The target is a Phytophthora transcription activator GCR1-like domain-containing protein.

Target sequence: MSRRVSTVHELWTEWHHGLASQPSIEYLVETFGTKWRASSKEAKFFSRRRCVINHVRRLVNGGLSVEGAIDRADSERGNKSIDSYSKWLRSKQTS

Starting nanobody, numbered sequentially: QVQLVESGGGLVQAGGSLRLSCAASRRIDNFIVMAWFRQAPGKEREFVAKIETYLGFTTYGDSVKGRFTISRDKGKNTVYLQMDSLKPEDTAVYYCAANNNYYSPSKPSSYNYWGQGTQVTVSS

This is the structural model for those sequences.
């Protein structure tokens, strides 16, 4: 997982295609299950990314196009990192 | 009331080409992933290809890489499978599938919506 991913658009690319010769997260999950994220730190990075991806999925299920959902999520994120945005999303779920 | 309708199947000689179409009853950019699966008699459904609908990223099953190409046309709400260099072992019913709750593109259980299938037969 790249530490340079900062937008939901970049995260979507990382998830489905991969960045900078890295395999996609989709491929890693399908091929290796949880084995490719053995460390606690990598498990947390994955969990935070998945939180944001699942938010996009909820927006699409609510009626937005995939592009519209990604644009909405990036607007909500503003200048937060993906990690900060995922924490913010989780804090709203516990309210 | 989502409907997926496949067309373009038929009989073709080995080495030939076919193009399958999958017409959706709603905008394809409201699905996260669209995919093709195939099933030969007596076998499980096999993943063929998927396309992520926003940026167009594709994934292919190992047996079809380099021969098949998945694409989409948002304006026509249609996904295509271009099949080149066809072999007798490509003979199957081909199914179009879609989901909004994507987790694993190669598993049939990941897909919410399915077409009825179109027969492709490749003669030797």

All structures and binding effects here are computed predictions, not measurements.

The first variant carries N30H, in CDR1. Bottom line: improved predicted binding. N30 hydrogen-bonds to the backbone of target L64, whereas histidine bonds to the backbone of target G63 and rests against L64 and S65. Its ring probably helps by adding packing while still hydrogen-bonding, although binder D29 loses contact with target S65. This variant becomes the baseline.

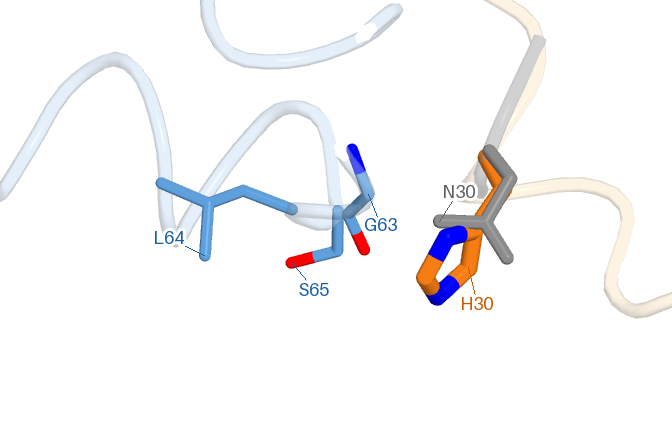
N30H beside target G63, L64 and S65, with the old side chain gray, the new one orange and target residues blue. Only one of the repeated predictions is pictured each time, with dashes for its possible hydrogen bonds; the text goes by what most predictions agree on, which may be fewer bonds.

With F57Y+N100I, in CDR2 and CDR3 respectively, predicted binding comes out weaker than for the baseline. Y57 keeps the ring's contacts with target T13, H16 and H17 and adds a hydrogen bond to T13. I100 meets target N61, while binder Y103 loses target R50. This pair alone cannot show which substitution costs binding.

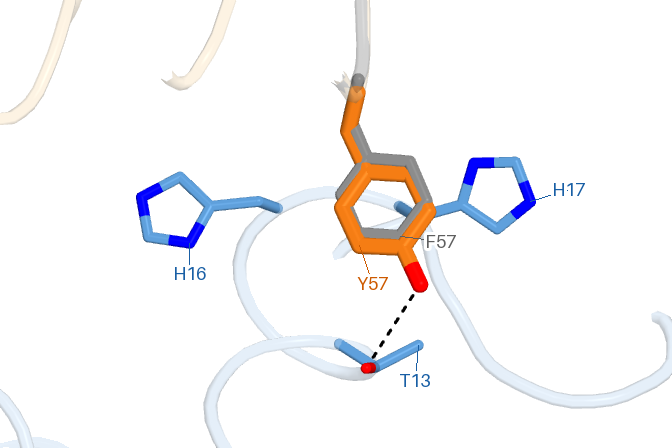
F57Y beside target T13, H16 and H17.

By the model's reckoning, N100I alone makes a weaker binder than the baseline. N100 only grazes target R57; isoleucine lies against target N61, but binder I32 loses target V60. The branched hydrophobic side chain may disturb neighboring packing, and it could account for the preceding result too.

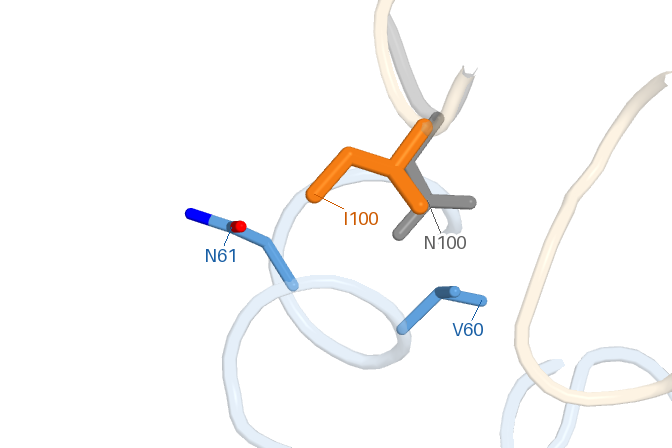
N100I near target V60 and N61.

The modelled interaction of E52Q+Y54D+Y103H loses much of the baseline's strength. In the baseline, CDR2's E52 hydrogen-bonds to target W12, Y54 lies against target H9, V66, E67 and I70, and CDR3's Y103 engages target W15, R50, N54 and R57. The variant cannot be placed reliably, so its contacts are unknown, though aspartate near target E67 might be repelled.

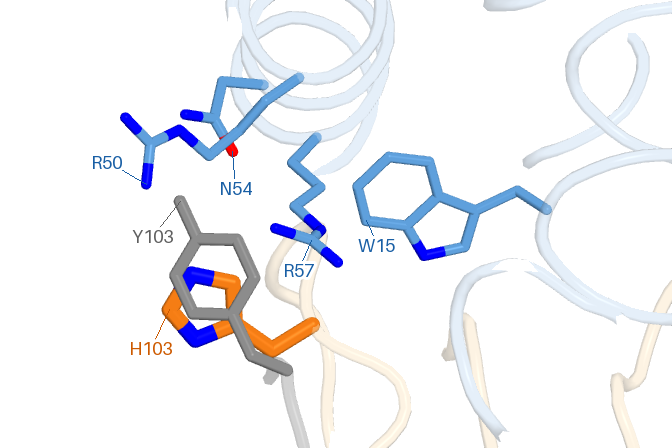
Y103H laid onto the earlier design's pose, with target W15, R50, N54 and R57.

Predicted affinity after S106K, in CDR3: reduced. Serine hydrogen-bonds to target E30 through both backbone and side chain. Lysine merely rests against it, and binder S104 stops packing there. An opposite charge seems a poor replacement for well-placed hydrogen bonds.

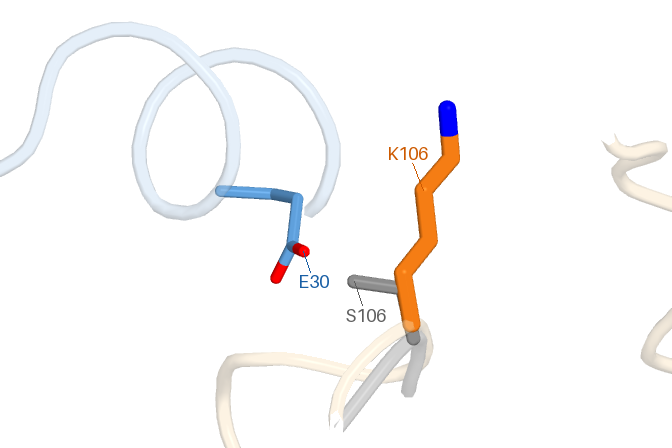
S106K beside target E30.

Bottom line on K50G+F57W, both in CDR2: far poorer predicted binding. Glycine removes the side chain that forms a salt bridge with target E26, while tryptophan enlarges the ring facing target T13, H16 and H17. Either could be responsible, and no dependable pose emerges to distinguish them.

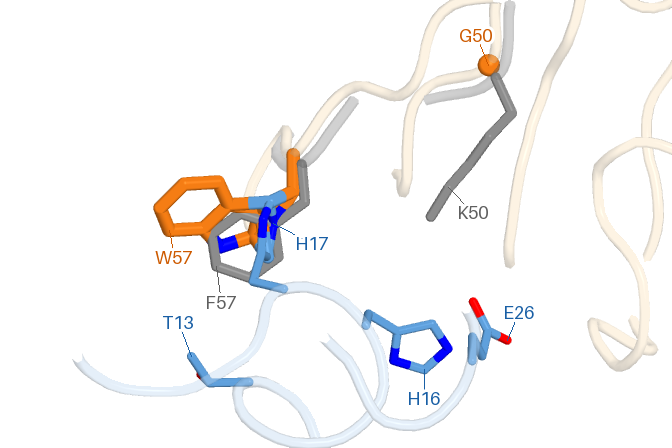
K50G+F57W with target T13, H16, H17 and E26.

With Y54W+N100S+Y103T, computed binding comes out weaker than for the baseline. W54 adds contact with target W12 but gives up a hydrogen bond to H9, and S100 gains one to target N61. T103 only brushes target R57, losing tyrosine's reach to W15, R50 and N54. The losses plausibly outweigh the gains.

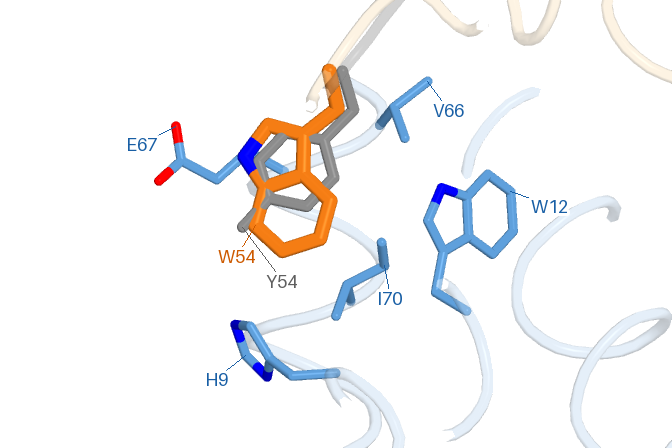
Y54W among target H9, W12, V66, E67 and I70.

By the model's reckoning, E52T+Y54V+Y103F is a much weaker binder than the baseline. The substitutions remove the groups that hydrogen-bond to target W12, H9 and N54, respectively, and shrink two CDR2 side chains. That may explain the drop, but the variant's placement is too uncertain to tell.

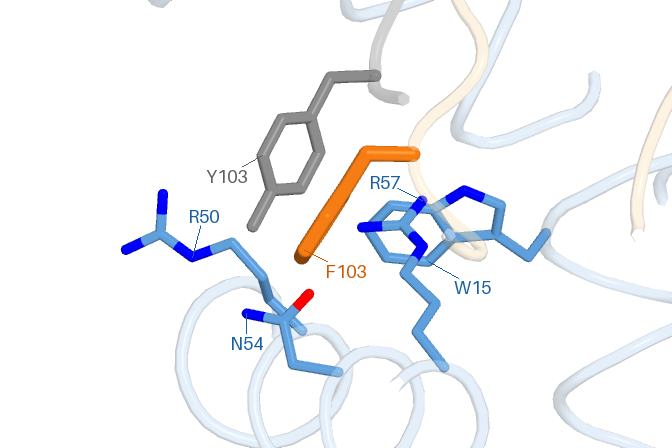
Y103F laid onto the earlier design's pose, with target W15, R50, N54 and R57.

The predicted interaction of F57Y+N101Y+P105Y gains strength over the baseline. Y57 again adds a hydrogen bond to target T13. In CDR3, Y101 only skims target R57, while Y105 keeps proline's contacts with target E26 and E30 and adds a backbone hydrogen bond to E30. Nearby, binder Y102 gains packing against target R57, binder S104 trades packing for a hydrogen bond with target E30, and binder Y103 loses target W15 and R50. The added bonds may drive the gain, though no single substitution can be credited. All three join the baseline.

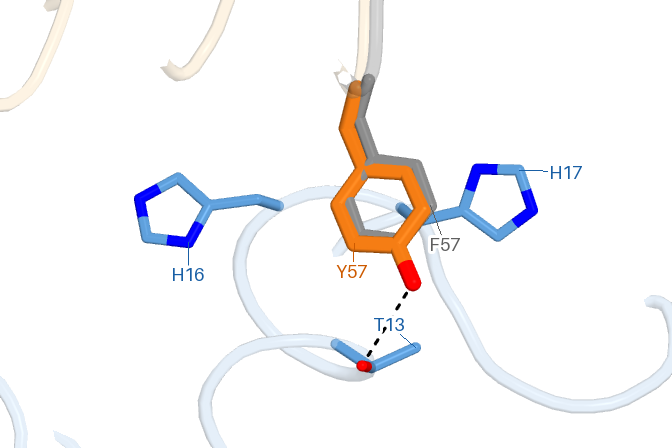
F57Y against target T13, H16 and H17.

Expected affinity after I32N+Y54D: sharply reduced. CDR1's I32 sits against target W12, R57 and V60, and Y54 covers a patch including target V66 and I70. Small polar replacements probably suit these partly hydrophobic surfaces badly, although there is no trustworthy pose to confirm it.

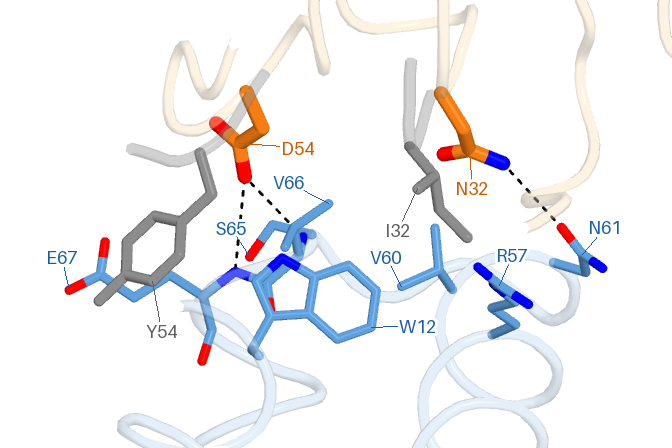
I32N+Y54D with target residues including W12, R57, V60, V66 and E67.

Bottom line on N100R: predicted binding essentially unaffected. Where asparagine makes only glancing contacts, arginine lies along target V60 and N61 and hydrogen-bonds to the V60 backbone. Binder H30 loses its packing against target L64, perhaps cancelling the benefit. The baseline keeps N100.

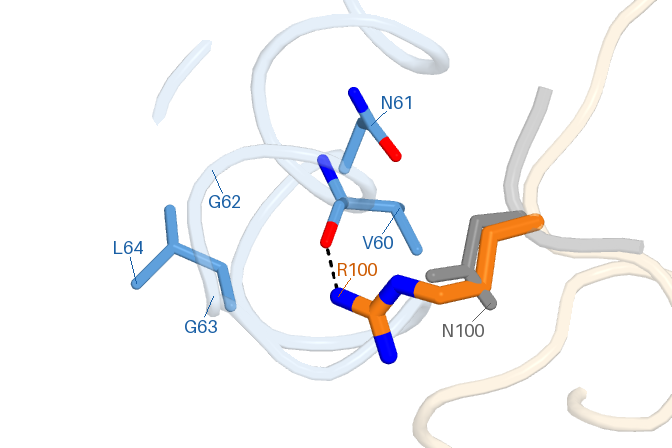
N100R beside target V60 through L64.

With I32V+S104R, modelled binding comes out stronger than for the baseline. The smaller valine keeps target W12 and V60 but releases R57, and R104 rests against target E30 in place of serine's hydrogen bond. Binder N100 and Y103 gain packing against target N61 and V29, respectively, and binder S106 gains a backbone hydrogen bond to target E30. The benefit may come from CDR3 settling more closely. Both substitutions are carried forward.

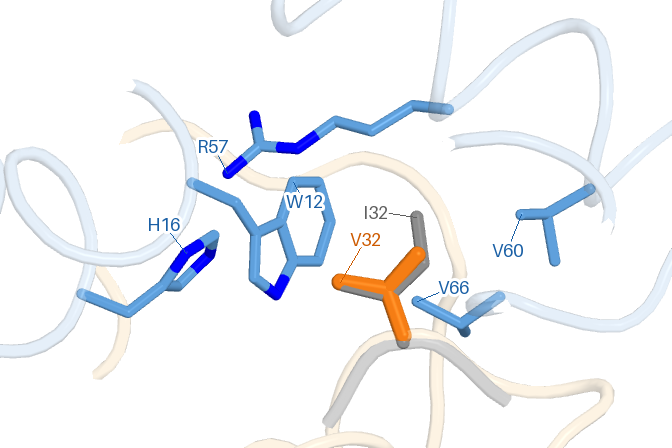
I32V among target W12, H16, R57, V60 and V66.

By the model's reckoning, D29S+R104G binds far more weakly than the baseline. In CDR1, S29 preserves the backbone hydrogen bond with target V66. G104 hardly reaches target E30, and binder Y102 loses its hydrogen bond to target E26, though binder Y103 regains target R50. Glycine may loosen CDR3, but its effect is not isolated.

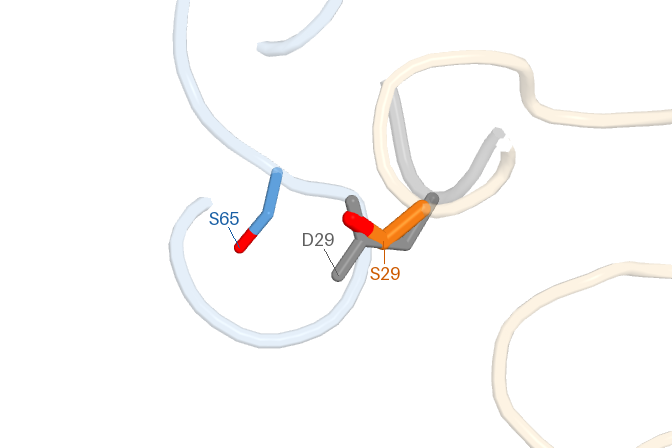
D29S near target S65.

The computed interaction of the E52L variant loses a great deal of strength against the baseline. Leucine keeps contact with target H16 but neither bonds to nor touches W12. Binder Y57 also loses its bond to target T13 and packing against H16, and binder Y102 its packing against target R57. Glutamate's hydrogen bond appears to help position the surrounding interface.

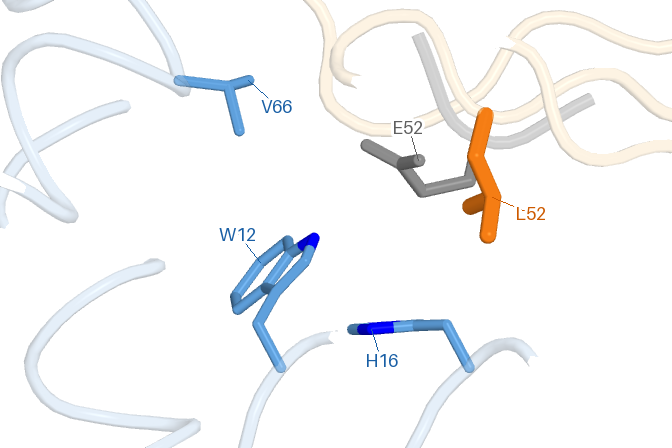
E52L with target W12, H16 and V66.

Predicted affinity after V32Y+Y57L: greatly reduced. Y32 adds target R57 to valine's contacts, while L57 loses target T13 altogether. Binder Y54 and L55 gain packing, but binder N100 and Y101 let go of target N61 and R57. A bulky ring displacing CDR3 and the missing hydroxyl at position 57 are both possible causes.

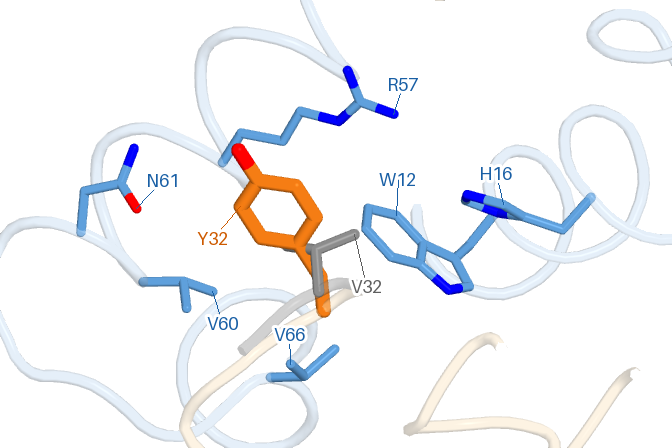
V32Y among target W12, H16, R57, V60, N61 and V66.

Bottom line on D29P: poorer predicted binding. The backbone hydrogen bond with target V66 disappears, as does binder H30's bond to target G63. Proline lacks an amide hydrogen and restricts the backbone, which probably explains why it breaks a pairing that serine preserves.

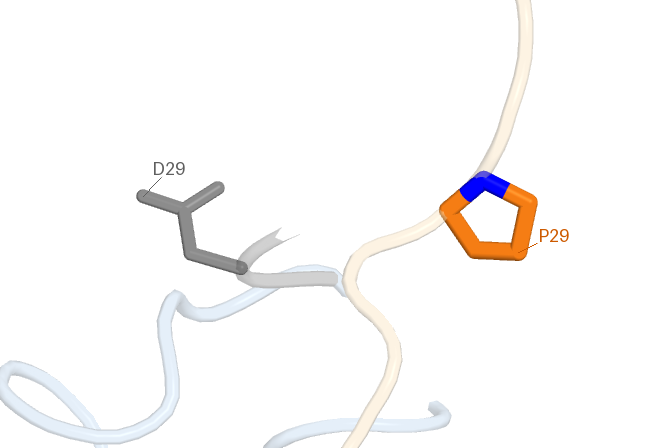
D29P with the old binder laid onto the new pose and no target residue close enough to draw.

With E52D+Y54L, predicted binding comes out far weaker than for the baseline. D52 still hydrogen-bonds to target W12 but no longer packs against it, and L54 keeps target V66 and E67 while losing H9 and I70. Binder Y57 loses its bond to target T13 and contact with H16. Charge and hydrophobicity seem insufficient without the original reach.

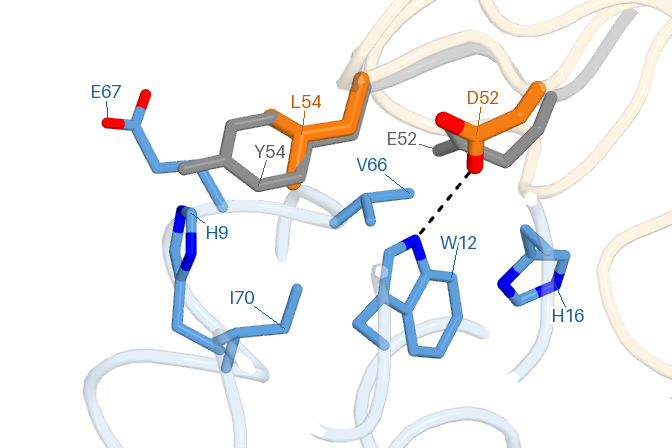
E52D+Y54L with target H9, W12, H16, V66, E67 and I70.

The best design carries N30H+I32V+F57Y+N101Y+S104R+P105Y. It is predicted to bind far better than the starting nanobody, with a confidently modelled interface.

Final sequence: QVQLVESGGGLVQAGGSLRLSCAASRRIDHFVVMAWFRQAPGKEREFVAKIETYLGYTTYGDSVKGRFTISRDKGKNTVYLQMDSLKPEDTAVYYCAANNYYYRYSKPSSYNYWGQGTQVTVSS

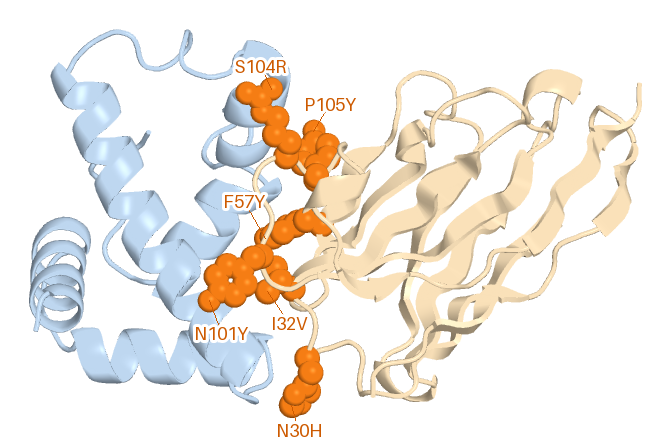
The final complex, with the target pale blue, the binder pale orange and side chains that differ from the start as orange spheres.

The predictions favor a binder that engages this target with all three loops. In CDR1, that means a backbone at position 29 free to pair with target V66, histidine at 30 against the target's G63–S65 loop, and a compact hydrophobic residue at 32 facing target W12 and V60.

In CDR2, glutamate at 52, bonded to target W12, has the clearest support. Combined substitutions also point toward lysine at 50 for target E26, tyrosine at 54 spanning target H9 and I70, and tyrosine at 57 for target T13.

In CDR3, the favored arrangement gathers Y102, R104, Y105 and S106 around target E26 and E30, with a polar residue at binder position 100. The predictions argue against proline at 29, leucine at 52, isoleucine at 100 and lysine at 106, and, less directly, against shrinking position 54 or putting glycine at 50 or 104.